The target is an Asp23/Gls24 family envelope stress response protein from Actinomycetes.

The target sequence: MSSDEAPDQAEAVATAVLAVPGVHSLHAGLLGEAATYLPGRRVNGVRLGADDCEVHVVLAWDVPVLETADRVRVAVEPLVAGPVHVTVEDLAPQADQP

The starting nanobody, numbered sequentially along the chain: EVQLVESGGGLVQPGGSLRLSCAASGFTISSSIMAWFRQAPGKEREGVSGIRVSDGRTYYADSVKGRFTISSDNAKNTVYLQMNSLRPEDTAVYYCARFVSRRYSPGSTDDGFYWGKGTLVTVSS

Modelled complex:
Amino acid sequence: MSSDEAPDQAEAVATAVLAVPGVHSLHAGLLGEAATYLPGRRVNGVRLGADDCEVHVVLAWDVPVLETADRVRVAVEPLVAGPVHVTVEDLAPQADQP
Amino acid sequence: EVQLVESGGGLVQPGGSLRLSCAASGFTISSSIMAWFRQAPGKEREGVSGIRVSDGRTYYADSVKGRFTISSDNAKNTVYLQMNSLRPEDTAVYYCARFVSRRYSPGSTDDGFYWGKGTLVTVSS
């Protein structure tokens, strides 16, 4: 796997996750363990393994959590080679709220 | 075993007030996100208010902002919903809920919350 494909893939996953209605943000995990680290930056909430992909999200506090997590999984599946594991780390206010 | 027990529901006239309580056991609320949801007859369950107990951050549905206040008491392991200026459209069964961080699998029926049994609030003349 080339280094160019890994950054593109992590960012493509992040973009797809954030486009799912009800997703507030990506979450790097408590220790930053759920992130892809790149030179000079990181992609929070995406960990690309050899055989799987982990996405870690913060959802809007009032959405149907199970349905939203499943939509995240479905959105990411075509972008990666293995199973997609979705962890909802936290809940947050709706987008565009102070 | 995790349990959430709601109380404080009842019949109240429009413009009145009620205070709901959610007594938690089997875990300490201080590290949890606690929330109130409600379900009116024939409607889907909807979020009302939530609180991240560790830092006091609160969440409110637009329909209740300025009228409802969520709070917690760590010593009593209890969450409260103060409901003021009640309207007939607030009539619903109110559920206390605990959110847990978790990994979701395809086909799961677990919605990520521990739920109480609910308490009925009726706002009517």

Every structure and outcome here was computed, so each verdict comes from a model of the interface and none from an experiment.

We began in the binder's CDR3 with Ser108Arg/Asp110Tyr, which was disfavored by the calculation. The original serine and aspartate only grazed the target's Leu66. With two larger side chains and a more positive loop, the model could not place the binder with confidence, so there were no reliable new contacts to read. Either swap could have been responsible, and the starting design remained the running best.

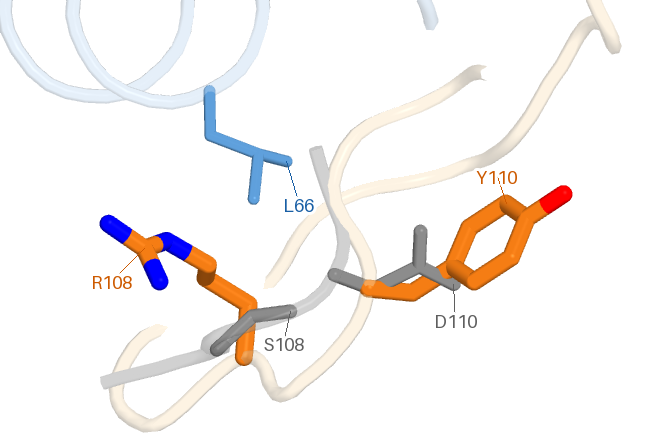
Ser108Arg/Asp110Tyr near the target's Leu66, with old side chains in gray, new ones in orange and target residues in blue. Dashes in these pictures mark polar contacts in a single prediction; the text follows the consensus of the predictions, so the two can differ.

Ser108Ile/Thr109Asp, in the same stretch, scored about level with the running best. Ser108 and Thr109 had both brushed the target's Leu66. Isoleucine might seem a natural partner for a leucine, but it found no stable contact, while Asp109 stayed as marginal as the threonine had been. Neither swap was kept.

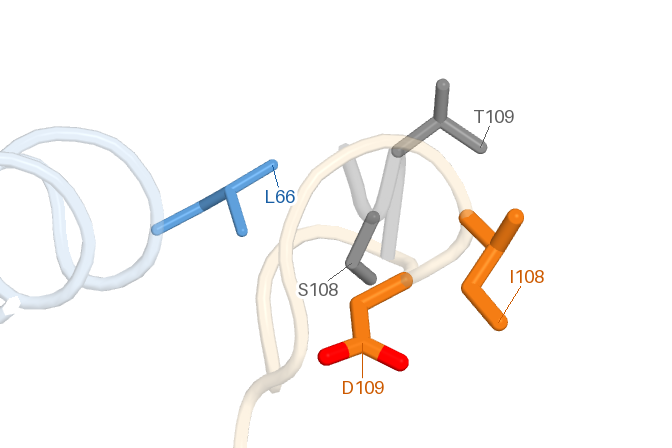
Ser108Ile/Thr109Asp beside the target's Leu66, with the old binder overlaid on the new pose.

With Arg102Gln, also in CDR3, predicted affinity hardly moved. Arg102 made a backbone-to-backbone hydrogen bond with Val88, in a strand of the target, and glutamine preserved it. Such a bond uses no side-chain atoms, which probably explains why the positive charge was dispensable. The binder's Ile33 picked up packing on the target's Asp90, without evident benefit, and the arginine stayed.

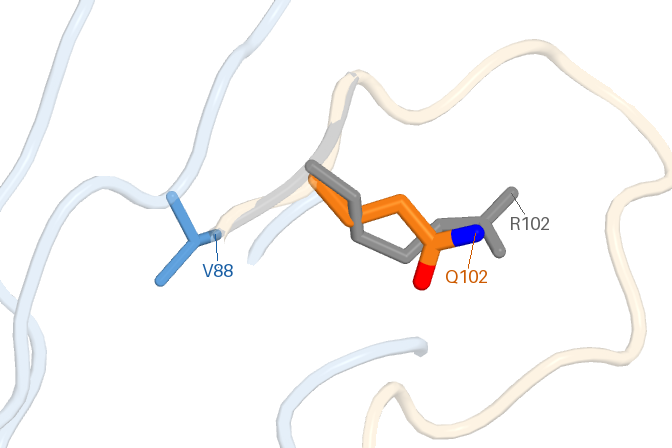
Arg102Gln with the target's Val88.

Over in CDR2, Tyr59Trp brought neither a predicted gain nor a loss. Tyr59 lay against the target's Trp61 and Pro93 and hydrogen-bonded to the backbone of its Leu91. Tryptophan maintained the packing but gave up the bond. This suggested that an aromatic face mattered more here than the hydroxyl, although the larger ring earned no place in the design.

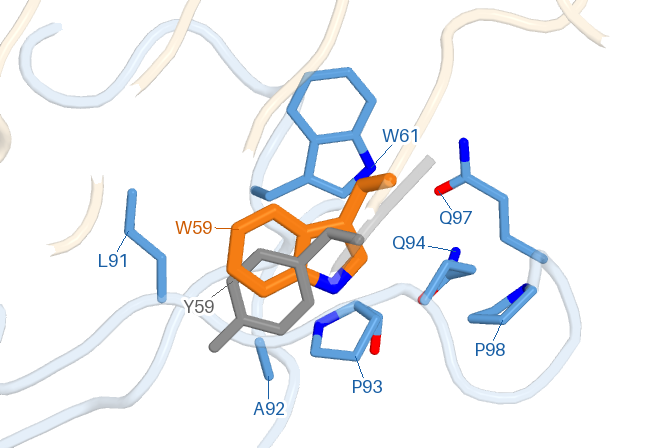
Tyr59Trp among target residues including Trp61, Leu91, Ala92 and Pro93.

The CDR3 variant Ser101Tyr was predicted to bind worse. The small serine had hydrogen-bonded to the backbone of the target's Val88 while resting against its Glu89. Tyrosine also has a hydroxyl, but carries it at the far end of a bulky ring, and there may have been no room for that so close to the strand. The modelled complex was too uncertain to confirm this, and we kept the serine.

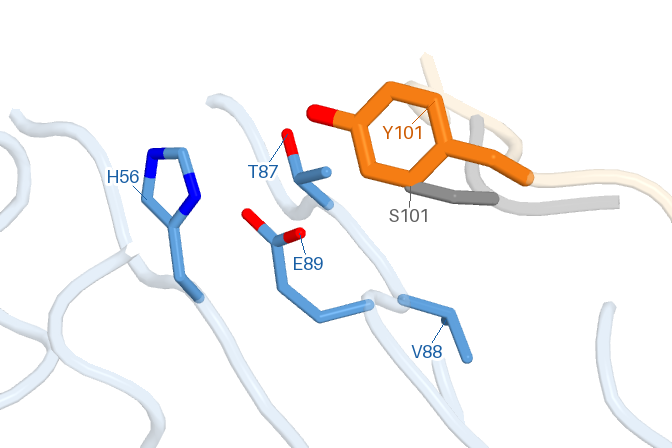
Ser101Tyr beside the target's His56, Thr87, Val88 and Glu89.

The CDR2 pair Asp55Ser/Tyr59Phe was superior by the score and became the running best. Position 55 had no lasting contact with the target before or after. Phe59 lost the tyrosine's bond to the target's Leu91, still packed on Trp61 and Pro93, and also reached Ala92. A plain aromatic ring plausibly suited that nonpolar patch, and removing a negative charge may have helped against an acidic target. Neither swap was tested alone, so the credit could not be divided.

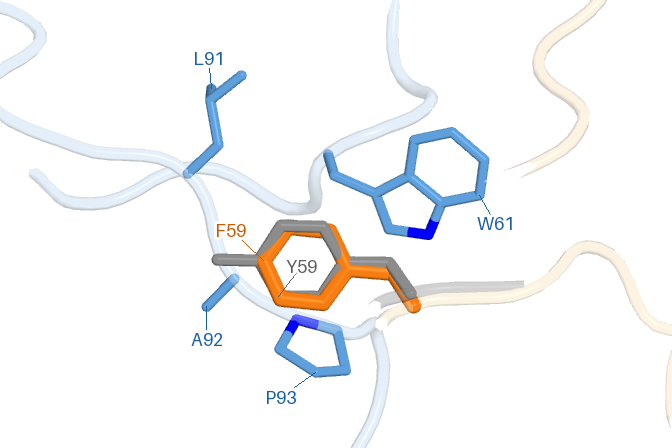
Tyr59Phe with the target's Trp61, Leu91, Ala92 and Pro93.

On that new background, predicted affinity fell with Asp111Trp in CDR3. The aspartate already lay against Val65 and Leu66 on the target's helix, and tryptophan packed on the same residues. Meanwhile, the binder's Pro106 lost its contact with the target's Arg73. The big ring looked like a chemical match for this greasy surface, but it may have displaced another part of the loop. It was dropped.

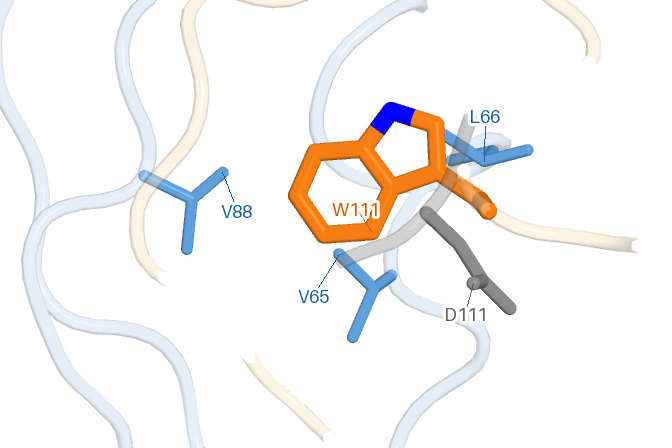
Asp111Trp with the target's Val65, Leu66 and Val88.

One position earlier, Asp110Glu gave a predicted gain. The swap preserved the charge and lengthened the side chain by a methylene, and both residues only skimmed the target's Leu66. The visible change lay elsewhere, where the binder's Ser105 formed a hydrogen bond to the target's His85. The benefit may therefore have been indirect, through the way CDR3 settled. Glu110 joined Ser55 and Phe59 in the running best.

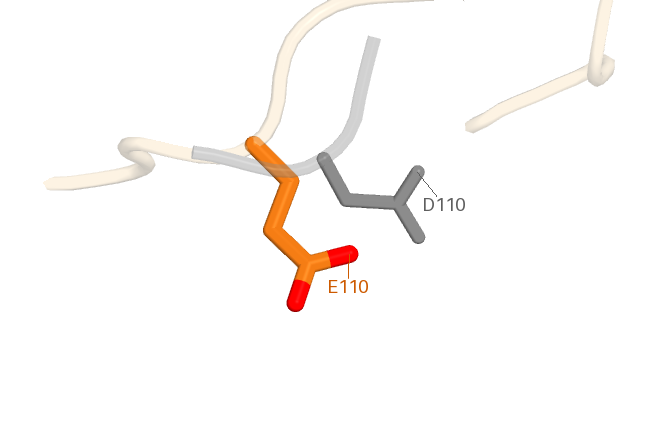
Asp110Glu, with no target residue near enough to be drawn.

Phe99Tyr, at the base of CDR3, was strongly disfavored by the calculation. Phe99 had spread across the target's Val88, Glu89, Asp90 and Leu91. Tyrosine retained Val88 and Leu91, reached Val65 and hydrogen-bonded to the Val88 backbone, but lost Glu89 and Asp90. The binder's Arg103 also lost a salt bridge to the target's Glu54. Accommodating the hydroxyl apparently shifted a well-seated ring, at a cost the new bond could not repay. Phenylalanine stayed.

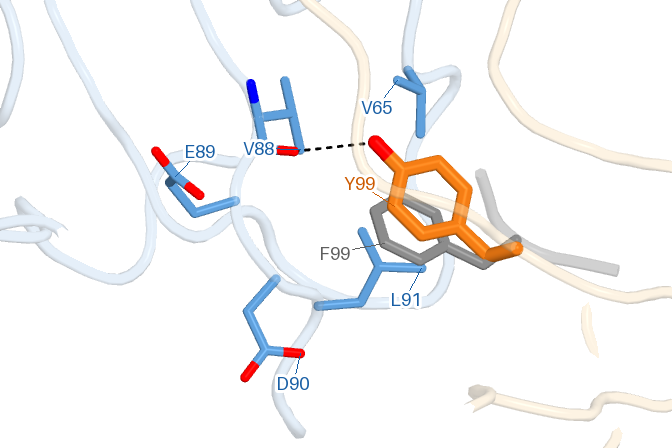
Phe99Tyr with the target's Val65, Val88, Glu89, Asp90 and Leu91.

Tyr104Ser/Ser105Leu, in the middle of CDR3, was predicted to bind far worse. Tyr104 had bridged the target's helix and strand, packing on Val65, Leu66, Ala69 and Val88. Serine preserved only the backbone hydrogen bond with the target's Val86. Leu105, lacking a hydroxyl, lost the bond to His85 and made no dependable contact in its place.

Elsewhere, the binder's Phe99 slipped off the target's Glu89, while the binder's Asp111 gained packing on Leu66. Uncovering the hydrophobic patch was a likely cause of the loss, but the two swaps were never separated, and both were discarded.

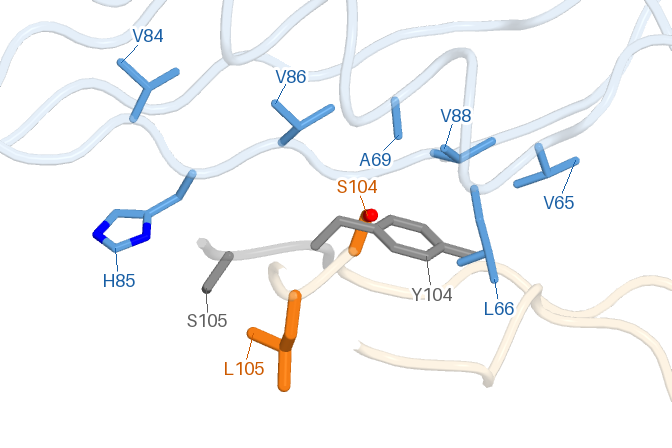
Tyr104Ser/Ser105Leu among target residues including Val65, Leu66, Ala69, His85, Val86 and Val88.

Further along CDR3, Gly112Met proved inferior by the score. Glycine had scarcely reached the target's Val65, whereas methionine packed on Val65, Leu66 and Val88. The binder's Tyr104, however, left Val65 and Val88 to pack against and hydrogen-bond with the target's Asp70, and Ser105 lost its bond to His85. The methionine seemed to compete for a surface that the tyrosine already covered well, so we retained the glycine.

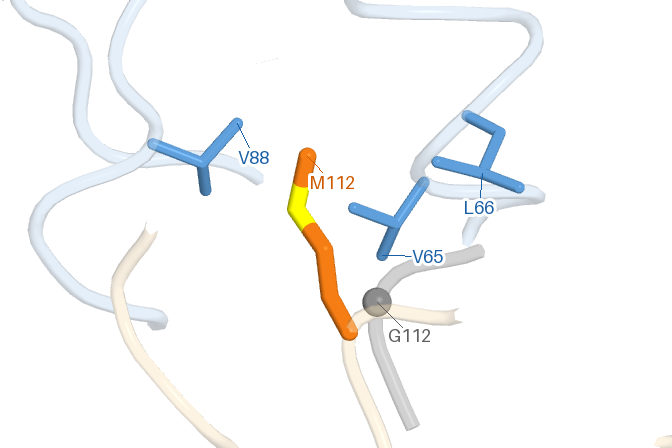
Gly112Met with the target's Val65, Leu66 and Val88.

In CDR2, Gly50Asn produced a predicted loss and was set aside. Both residues made only glancing contact with the target's Trp61, but their neighbors rearranged. The binder's Arg52 lost its hydrogen bond to the target's Leu91 backbone. The binder's Arg57 left Pro93 to take up that bond and a salt bridge with Asp90, and Phe59 gained packing on Ala92. Adding a side chain at position 50 may have pushed the loop into a less favorable arrangement.

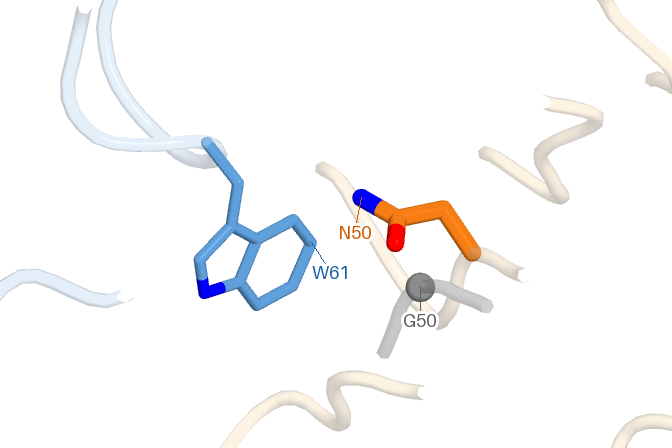
Gly50Asn near the target's Trp61.

Back in CDR3, Thr109Gln lowered predicted affinity and was not carried forward. Threonine and glutamine each just brushed the target's Leu66, and no other contact changed. The contacts therefore offered no explanation, particularly as aspartate had been tolerated here in an earlier pair of swaps.

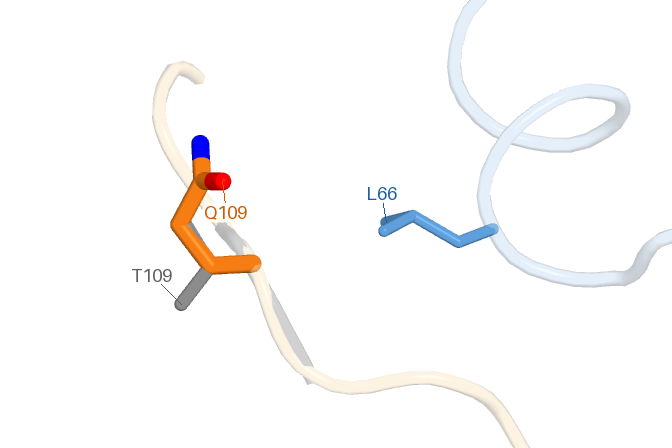
Thr109Gln near the target's Leu66.

The calculation disfavored Arg52Ser in CDR2. Arg52 had formed a salt bridge with the target's Asp90 and a hydrogen bond to the Leu91 backbone, and the short, neutral serine made neither. The binder's Arg57 again left the target's Pro93 and took over both interactions, while Phe59 picked up Ala92. That substitution suggested this site attracts a positive side chain, but the predictions preferred it to come from position 52, where the arginine remained.

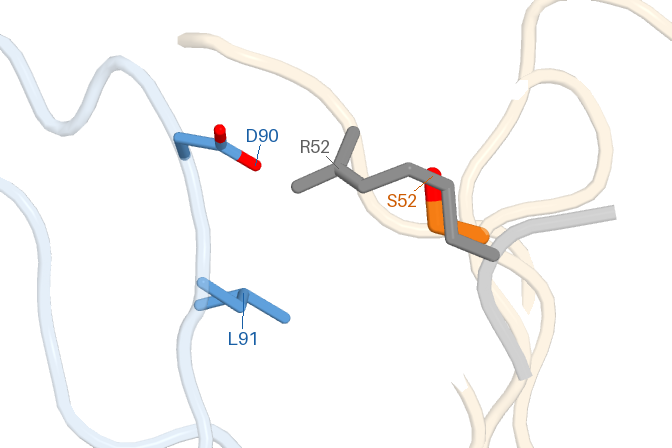
Arg52Ser with the target's Asp90 and Leu91.

At the nearby CDR2 position, Arg57His left predicted binding essentially unchanged. Arg57 had rested on the target's Pro93, and the shorter histidine had no consistent contact. With Arg52 in place, that packing evidently contributed little. The running best kept its arginine.

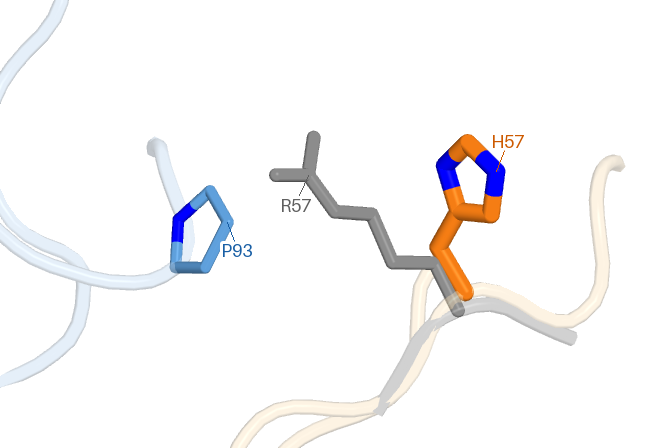
Arg57His near the target's Pro93.

Predicted affinity rose with Pro106Ala in CDR3, and this variant became the running best. Proline had packed on Arg73 in the target's helix, and alanine did the same, so the contacts did not account for the gain. Alanine is smaller and frees the backbone from proline's ring, which might have let the loop sit more comfortably.

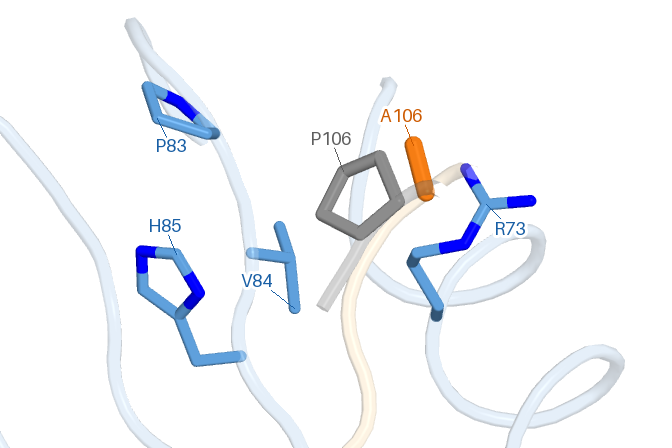
Pro106Ala with the target's Arg73, Pro83, Val84 and His85.

Arg102Asn made no appreciable difference by the score and was not adopted. Like glutamine before it, asparagine preserved the backbone hydrogen bond with the target's Val88. Side chains of different length and charge had now performed alike, supporting the idea that this CDR3 position worked through its main chain.

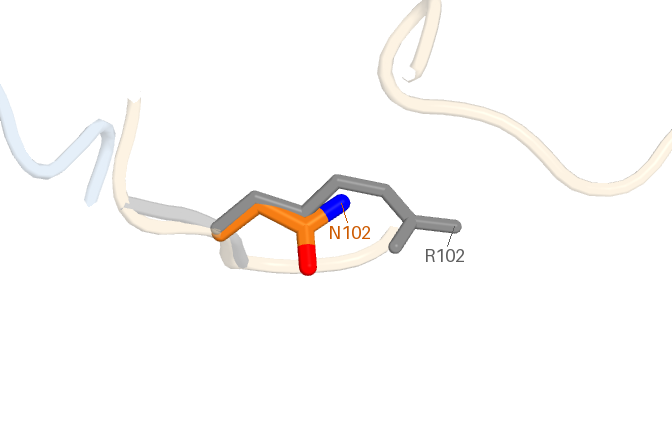
Arg102Asn, with no target residue within drawing distance.

The CDR3 pair Phe99Ile/Ala106Trp gave a large predicted loss. Phe99 had covered the target from Val88 to Leu91, and Ala106 had sat against its Arg73. The variant replaced a flat ring with a branched side chain at one site and added considerable bulk at the other. Either could have unsettled the loop, but the model found no trustworthy placement for the binder, and the cause remained open. Neither swap was retained.

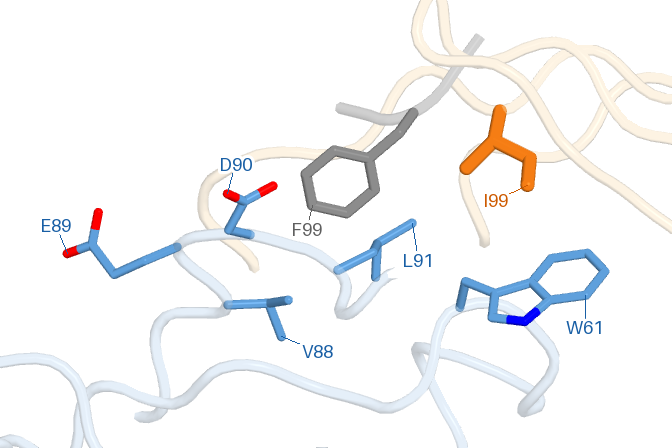
Phe99Ile with the target's Trp61, Val88, Glu89, Asp90 and Leu91.

The best design overall carried Asp55Ser/Tyr59Phe/Pro106Ala/Asp110Glu. It was predicted to bind far better than the starting nanobody, and its interface was modelled with confidence.

Its sequence: EVQLVESGGGLVQPGGSLRLSCAASGFTISSSIMAWFRQAPGKEREGVSGIRVSSGRTFYADSVKGRFTISSDNAKNTVYLQMNSLRPEDTAVYYCARFVSRRYSAGSTEDGFYWGKGTLVTVSS

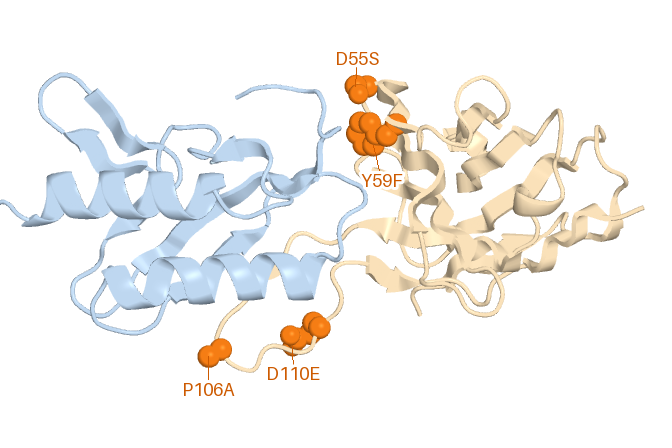
The complete final complex, with the target in pale blue, the binder in pale orange and side chains that differ from the start as orange spheres.

So what did this target want from a binder? The predictions favored a CDR3 lying along the target's strand, with backbone bonds from binder positions 102 and 104 to Val88 and Val86. Around those bonds they favored phenylalanine at 99, a small hydrogen-bonding serine at 101, and Tyr104 covering the hydrophobic patch between helix and strand, with Ser105 bonding to His85. Alanine was preferred to proline at 106, and glutamate to aspartate at 110. In the final model, the binder's Arg103 also paired with the target's Asp52, and its Ile33 and Phe113 packed on Leu91, though none of these binder positions was varied.

In CDR2, the predictions favored arginine at 52, facing the target's Asp90 and Leu91, and were comfortable with an aromatic ring at 59 against Trp61 and Pro93. Phenylalanine there was favored together with Ser55. The side chains at 57 and 102 were more forgiving, although Arg57 reached the target's Asp96 in the final model.

The predictions argued against a hydroxyl on the ring at 99, glutamine at 109, and added bulk at 50, 101, 111 or 112. New contacts often came at the expense of existing ones, and the designs predicted to bind better came from modest swaps that left the main contacts in place.